Student: The target is a VOC family protein from Actinomycetes, with this sequence: MAIVRPGDLYHLGVVVDDVMTAAHEISEVTGTRWTHPIEFEQWMRFGGIDREIEFVAMYSLDAPHYELIQAIPGTPLGNVTRENAVHHVGYWANDFHADIARLRELGFTEEVLGLDEHLQPWGFAYFLTPGGRRIEIADQSAFEPTWDGFLLAHAQDKT

The starting binder is a nanobody: QWQLVESGGGLVQAGGSLRLSCTASGFTGILYAMGWYRQTAGNEREWVAFIYLSGVADYADSVKGRFTISRDNAKNTVYLQMNSLKPEDTAVYYCAAKEKVFSEDSWGQGTPVTVSS

Backbone model:
Amino acid sequence: MAIVRPGDLYHLGVVVDDVMTAAHEISEVTGTRWTHPIEFEQWMRFGGIDREIEFVAMYSLDAPHYELIQAIPGTPLGNVTRENAVHHVGYWANDFHADIARLRELGFTEEVLGLDEHLQPWGFAYFLTPGGRRIEIADQSAFEPTWDGFLLAHAQDKT
Amino acid sequence: QWQLVESGGGLVQAGGSLRLSCTASGFTGILYAMGWYRQTAGNEREWVAFIYLSGVADYADSVKGRFTISRDNAKNTVYLQMNSLKPEDTAVYYCAAKEKVFSEDSWGQGTPVTVSS
Repeated sequence: MAIVRPGDLYHLGVVVDDVMTAAHEISEVTGTRWTHPIEFEQWMRFGGIDREIEFVAMYSLDAPHYELIQAIPGTPLGNVTRENAVHHVGYWANDFHADIARLRELGFTEEVLGLDEHLQPWGFAYFLTPGGRRIEIADQSAFEPTWDGFLLAHAQDKT
Repeated sequence: QWQLVESGGGLVQAGGSLRLSCTASGFTGILYAMGWYRQTAGNEREWVAFIYLSGVADYADSVKGRFTISRDNAKNTVYLQMNSLKPEDTAVYYCAAKEKVFSEDSWGQGTPVTVSS
């Protein structure tokens, strides 16, 4: 029984060495429009350790979205994604806590767990299939009140 | 610890107006985003309006054109001007804020609004 559906897919994640350069390159070919670089501070659990990770990302404004993440050495986001590969495929959770609990019950590897300021599961998680495919489950409420409002608030180009 | 403090709720006749305000008491920075939700007995909280640091505002369909949200960044205060009020706007209105781009909401204790026929 599926935890998420194909229609819940909202972004493809790509790790790059410089988000502005990668965004510009993609725009020159496709006309893709982007947010400004957004600076995040997010607690994460990986490798058995809880850390607050600072990172930079850019999102394309139109669905299906790209998420460009500037590489963070020493993390699961540390290796630049080559050619047309993706780092992960991101889905909106139906119920974030229930969805990650079910992935754990099915034996998928919890690679990264987003945490709130009290170190409780929050925001997103990366899971690996046995074959090493990376799936993100993201809680849409992390972008409350709406994903579209979040993108608009950070858009570089309104047209 | 800082807190969100709402004011401005009360009883008003249908067609009337109210202005809600919410201040982040004890917070010294500037909050990334602030807004309002509302809740009726036995129902889940419903989003009403939200405004980002950039000044971008967004509204639930049920209040567009009747409600206007604004903020005063220097005071960490958000306002909700509610016009053309209807009985179905009766609810407890909760202030919400996000401290950072990617953070849980902080909540006020709520201010009741009653719109009589």

Where do they meet?

Tutor: The structures and binding outcomes here are all computed predictions, with nothing measured. Numbering runs sequentially along each chain and follows no antibody scheme. The nanobody's CDR1, CDR2 and nearby framework face the target's loop and helix from Glu144 to His154. CDR3 reaches a hydrophobic patch that includes target Phe40, Trp122 and Phe143, bordered by the acidic Glu41, Glu52, Asp116, Glu117 and Glu144.

Student: In CDR2, Ser54 only grazes target Ala153. What does S54Y do?

Tutor: By the model, this variant is less likely to bind than the start. It has no reliable pose, so I can only suggest that a large ring fits poorly at this edge.

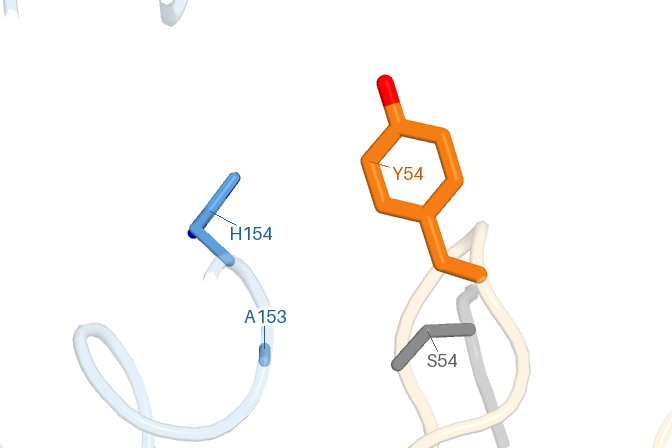
S54Y is shown by target Ala153 and His154, with the old side chain gray, the new one orange and target residues blue. These views use one predicted model apiece and draw its polar contacts as dashes; only those that persist from model to model count as bonds in the text.

Student: Binder Tyr52 rests against target Gly149 and Ala153. What about Y52E?

Tutor: Predicted binding becomes less likely, and no clear placement emerges. Those small target residues leave a flat helix face, which probably suits a ring better than a flexible, charged glutamate.

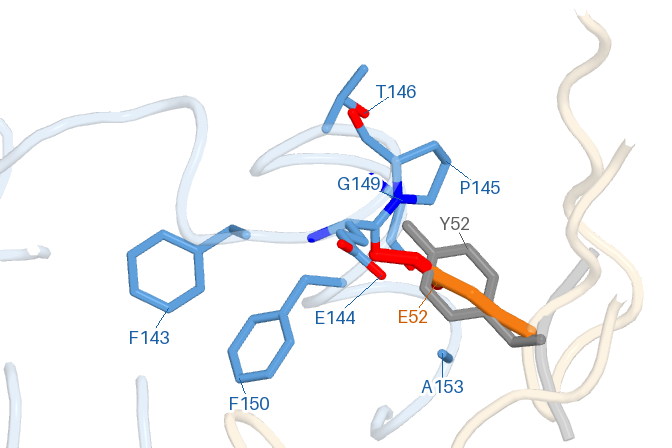
Y52E is shown with the target stretch that includes Gly149, Phe150 and Ala153.

Student: S54D/K100R changes the serine near target Ala153 along with Lys100 in CDR3, which forms salt bridges to target Glu41 and Glu52. How does the pair fare?

Tutor: The model rates it less likely to bind and leaves its pose uncertain. An extra acid may be unwelcome at an acidic site, but this variant cannot separate the two substitutions.

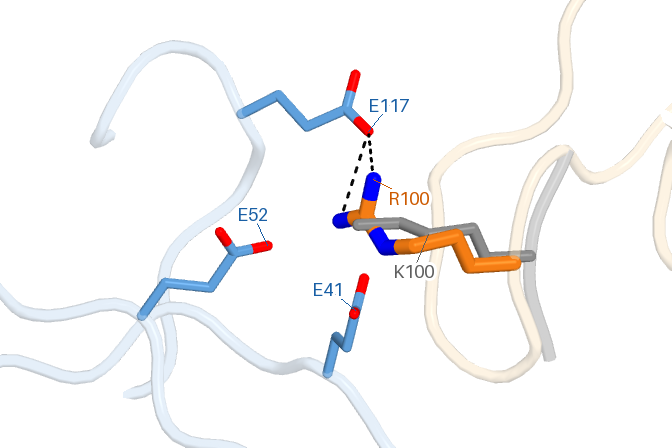
K100R is shown with target Glu41, Glu52 and Glu117.

Student: Binder Phe102 nestles among target Phe40, Gln42, Trp122, Gly123, Ala142 and Phe143. What happens with F102Y?

Tutor: It comes out about as likely to bind in the model, so the start is retained. Tyrosine keeps those neighbours and adds a hydrogen bond to the backbone of target Gly123. Elsewhere, binder Tyr37 and Asp58 lose their hydrogen bonds to target Glu144 and Thr146, which may offset the gain.

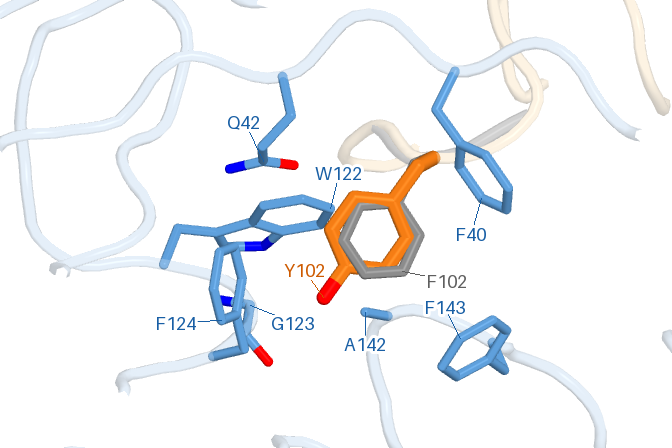
F102Y is shown among target Phe40, Gln42, Trp122, Gly123 and Phe143.

Student: Binder Phe50 lies against target Pro145, and binder Asp58 hydrogen-bonds to target Thr146. What about F50D/D58Y?

Tutor: That variant is predicted to be less likely to bind, and its contacts cannot be read with confidence. It gives up both a ring against proline and a small polar partner for threonine, and either loss could be responsible.

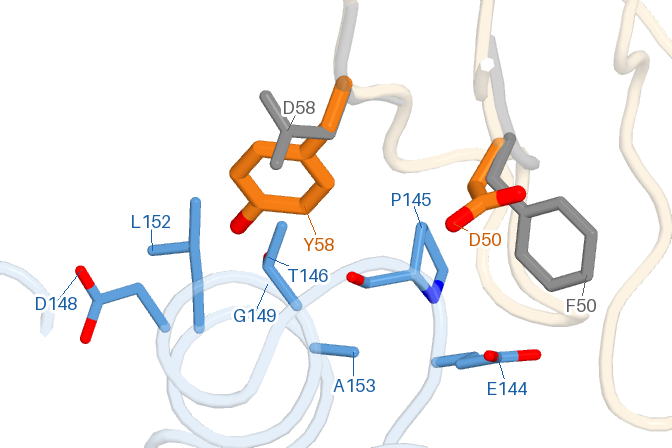
F50D/D58Y is laid onto the earlier design's pose, near target Pro145 and Thr146.

Student: K100R/E104F alters the lysine that bridges target Glu41 and Glu52, plus binder Glu104, which touches target Trp122 and the similarly charged Asp116. What is the result?

Tutor: The modelled chance of binding is essentially unchanged, and neither substitution is kept. Arg100 holds both salt bridges and adds one to target Glu117, while Phe104 touches Asp116 but not Trp122. Binder Phe102 gains target Phe150, but binder Val101 loses Phe40 and Phe150, and binder Tyr37 loses its bond to Glu144. These shifts may cancel out.

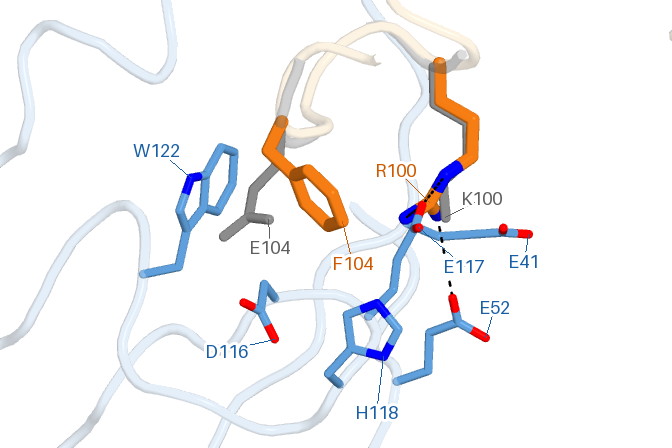
K100R/E104F is shown with target Glu41, Glu52, Asp116, Glu117 and Trp122.

Student: In CDR3, Lys98 leans on target Glu144. What does K98A do?

Tutor: It leaves the nanobody less likely to bind, by the model, with no dependable pose. Alanine has neither lysine's reach nor its positive charge, and both could matter beside a glutamate.

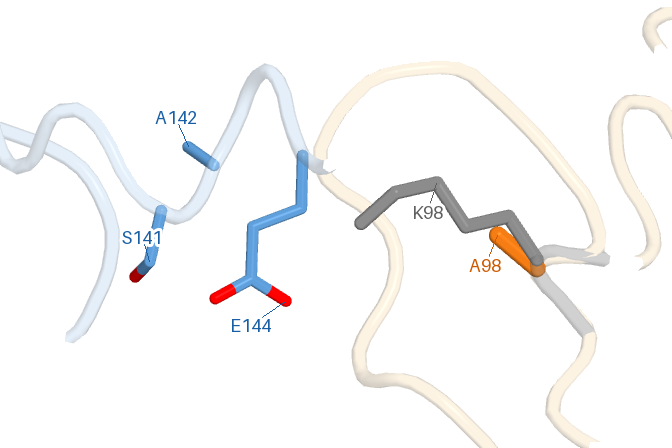
K98A is laid onto the earlier design's pose, beside target Ser141, Ala142 and Glu144.

Student: Val56 in CDR2 touches target Leu152 and Ala153. How about V56Y?

Tutor: The model finds it more likely to bind, making it the best design so far. Tyr56 keeps both contacts and extends to target Gly149, while binder Ser54 gains a hydrogen bond to the backbone of Ala153. Covering more of the helix plausibly outweighs two losses: binder Asp58's bond to target Thr146 and binder Glu104's packing against target Asp116.

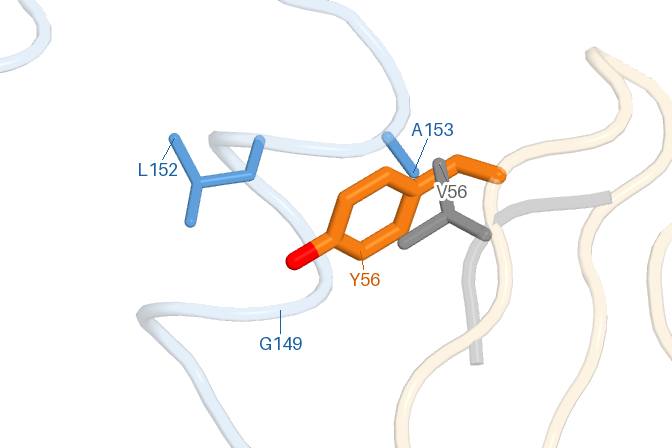
V56Y is shown against target Gly149, Leu152 and Ala153.

Student: From that design, Y32L/Y56F changes the new tyrosine on the helix and Tyr32 in CDR1, which touches and hydrogen-bonds to target His154. What follows?

Tutor: Binding is far less likely in the prediction, and the pose is unresolved. Leucine cannot supply the hydrogen bond to histidine, though the missing hydroxyl at binder position 56 could also contribute.

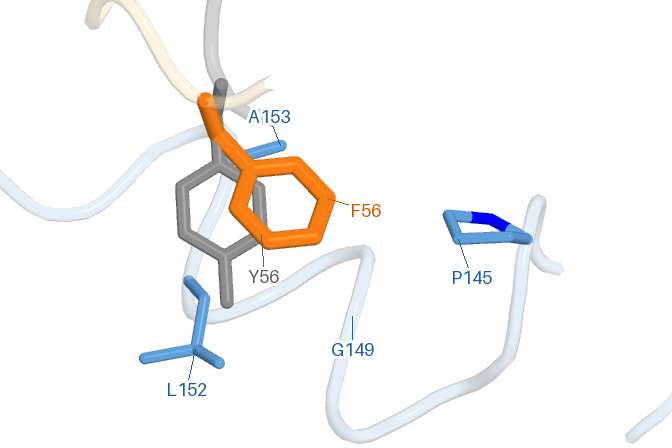
Y56F is shown near target Pro145, Gly149, Leu152 and Ala153.

Student: In the best design so far, Lys100 forms a salt bridge with target Glu52. What about K100N?

Tutor: The model makes this variant far less likely to bind and cannot place it reliably. Asparagine is short and neutral, so losing the charge pairing is the likely cause.

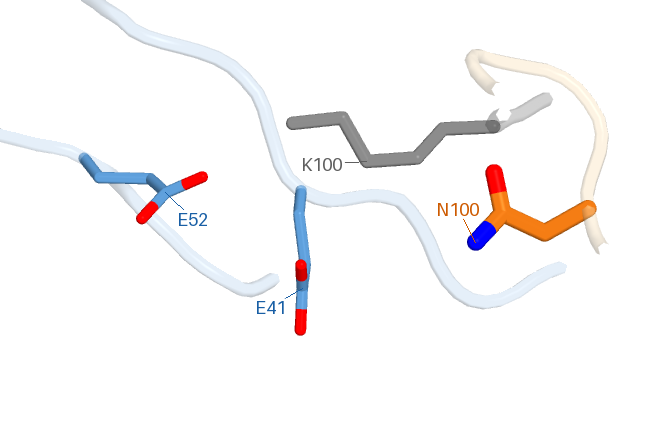
K100N is shown with target Glu41 and Glu52.

Student: And Y56F alone, where the tyrosine covers target Gly149, Leu152 and Ala153?

Tutor: Predicted binding is about as likely as before, and Tyr56 stays. Phenylalanine loses Gly149 but still covers Leu152 and Ala153, so the hydroxyl seems dispensable. That points to Y32L as the main liability in the earlier pair.

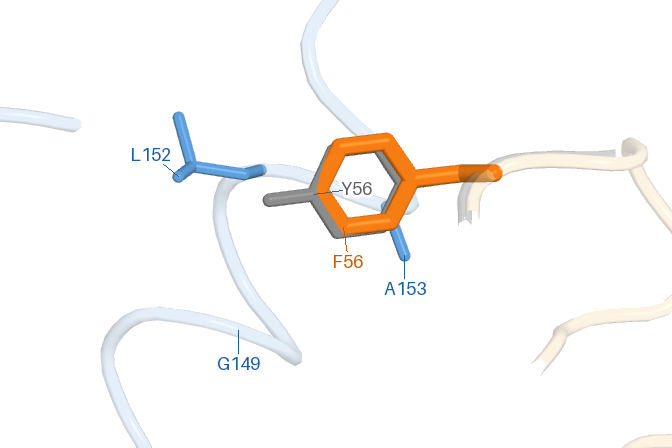
Y56F is shown against target Gly149, Leu152 and Ala153.

Student: Ala33 in CDR1 has no lasting target contact, while binder Glu104 touches target Trp122 and sits near Asp116. What does A33G/E104P do?

Tutor: Together they make binding more likely, by the model, and both are carried forward. Gly33 also lacks a steady contact, while Pro104 rests against Asp116 and Trp122. Binder Tyr52 gains a hydrogen bond to the backbone of target Phe150, as binder Ser54 loses its bond to Ala153. Relief of charge repulsion or a change in loop shape may help, but neither substitution can take the credit alone.

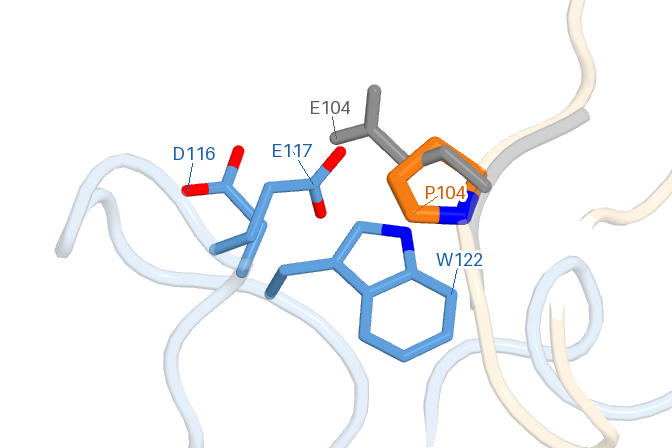
E104P is shown with target Asp116, Glu117 and Trp122.

Student: With that proline against target Asp116 and Trp122, what does P104V change?

Tutor: The computed likelihood of binding holds roughly level, so proline remains. Valine keeps only the Trp122 contact, and binder Lys98 loses a hydrogen bond to the backbone of target Ser141. Proline's rigid ring therefore appears not to be essential.

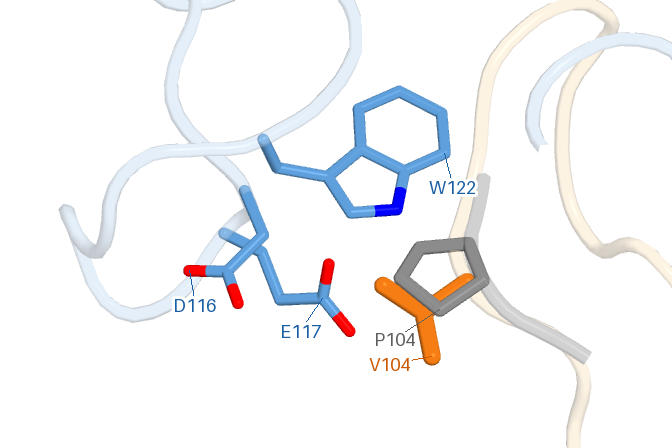
P104V is shown beside target Asp116, Glu117 and Trp122.

Student: What does K98A do in the best design so far, where Lys98 bonds to the backbone of target Ser141?

Tutor: Here the variant is far less likely to bind, according to the model. There is no trustworthy pose, but alanine's side chain cannot donate that hydrogen bond, which may explain the drop.

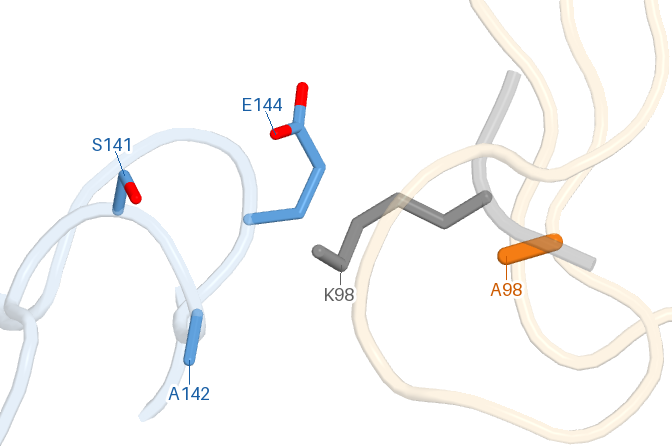
K98A is shown with target Ser141, Ala142 and Glu144.

Student: How about F50V, at the binder ring that lies against target Pro145?

Tutor: The prediction is that binding becomes far less likely. Val50 still touches Pro145, but binder Tyr52 loses its contacts with target Gly149 and Phe150, including the backbone hydrogen bond. Phe50 may therefore also hold the neighbouring tyrosine in position.

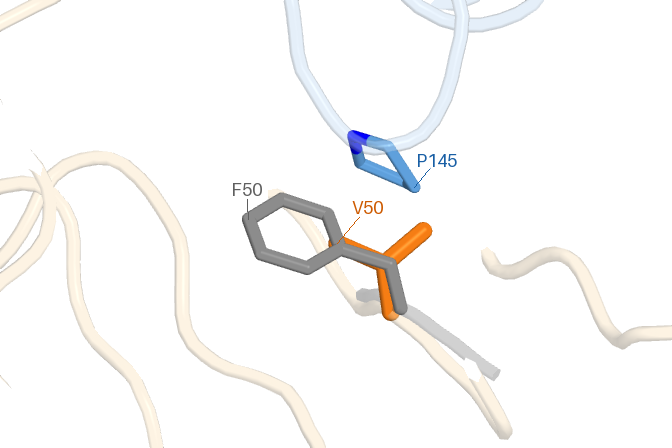
F50V is shown against target Pro145.

Student: K98L puts leucine in place of the lysine bonded to target Ser141. How does it compare?

Tutor: It is far less likely to bind than the best design so far, by the model, and has no settled pose. Taken with the alanine variants, this suggests that nonpolar bulk cannot replace lysine's long side chain and charged tip.

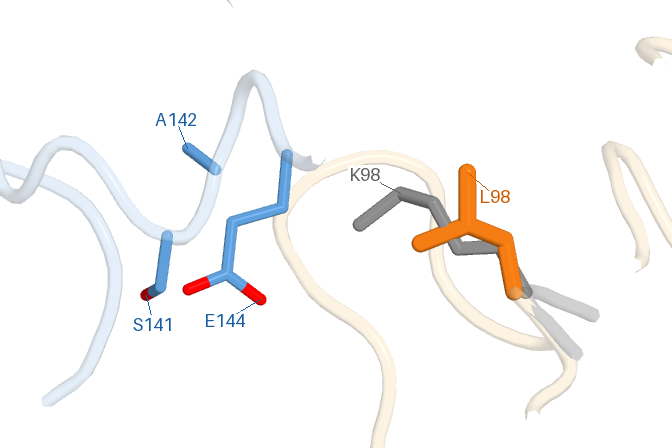
K98L is laid onto the earlier design's pose, near target Ser141, Ala142 and Glu144.

Student: Asp105 in CDR3 sits close to another acid, target Glu144. What about D105L?

Tutor: The model judges it more likely to bind, and it is kept. Leu105 lies against Glu144, and binder Lys98 trades its backbone hydrogen bond at target Ser141 for one at Glu144. The gain probably comes from replacing repulsion with a packing contact.

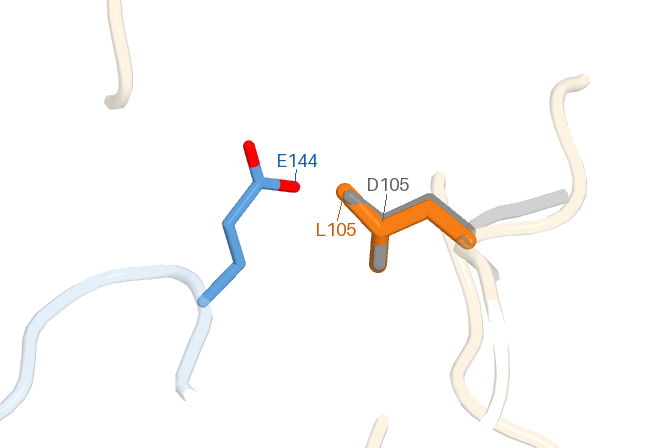
D105L is shown beside target Glu144.

Student: Which design ranks best overall?

Tutor: The one carrying A33G/V56Y/E104P/D105L. It is predicted to be far more likely to bind than the start, with moderate confidence in its modelled interface. Its sequence is: QWQLVESGGGLVQAGGSLRLSCTASGFTGILYGMGWYRQTAGNEREWVAFIYLSGYADYADSVKGRFTISRDNAKNTVYLQMNSLKPEDTAVYYCAAKEKVFSPLSWGQGTPVTVSS

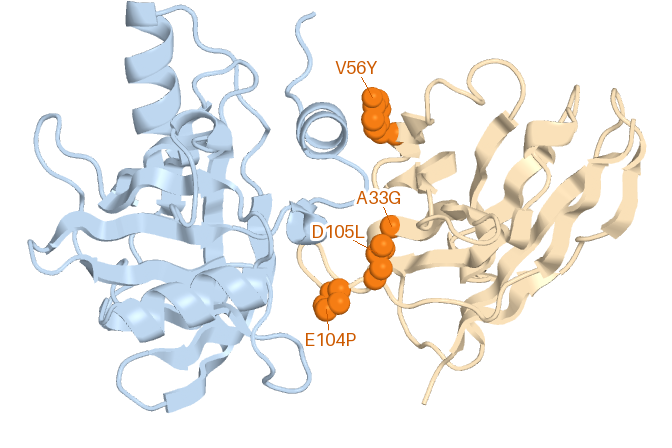
The final complex is shown with the target pale blue, the binder pale orange and the side chains that differ from the start as orange spheres.

Student: So what does this target want from a binder?

Tutor: The predictions favor aromatic side chains along the target's stretch from Pro145 to His154. The binder places Phe50 on Pro145, Tyr52 on Gly149, Phe150 and Ala153, and Tyr32 at His154. Either tyrosine or phenylalanine serves at binder position 56, over Leu152 and Ala153.

In CDR3, they favor Lys98 for bonding to the target backbone and a long, positive side chain at position 100 for target Glu41 and Glu52. Binder Val101 and Phe102 cover the hydrophobic patch around target Phe40, with tyrosine tolerated at 102. Uncharged residues suit the nearby binder positions: leucine at 105, and proline or valine at 104, both seen only alongside Gly33.

They disfavor removing the positive charge at binder position 98 or 100, replacing the interface rings with smaller or acidic side chains, putting tyrosine at 54, and leaving an acid facing target Glu144.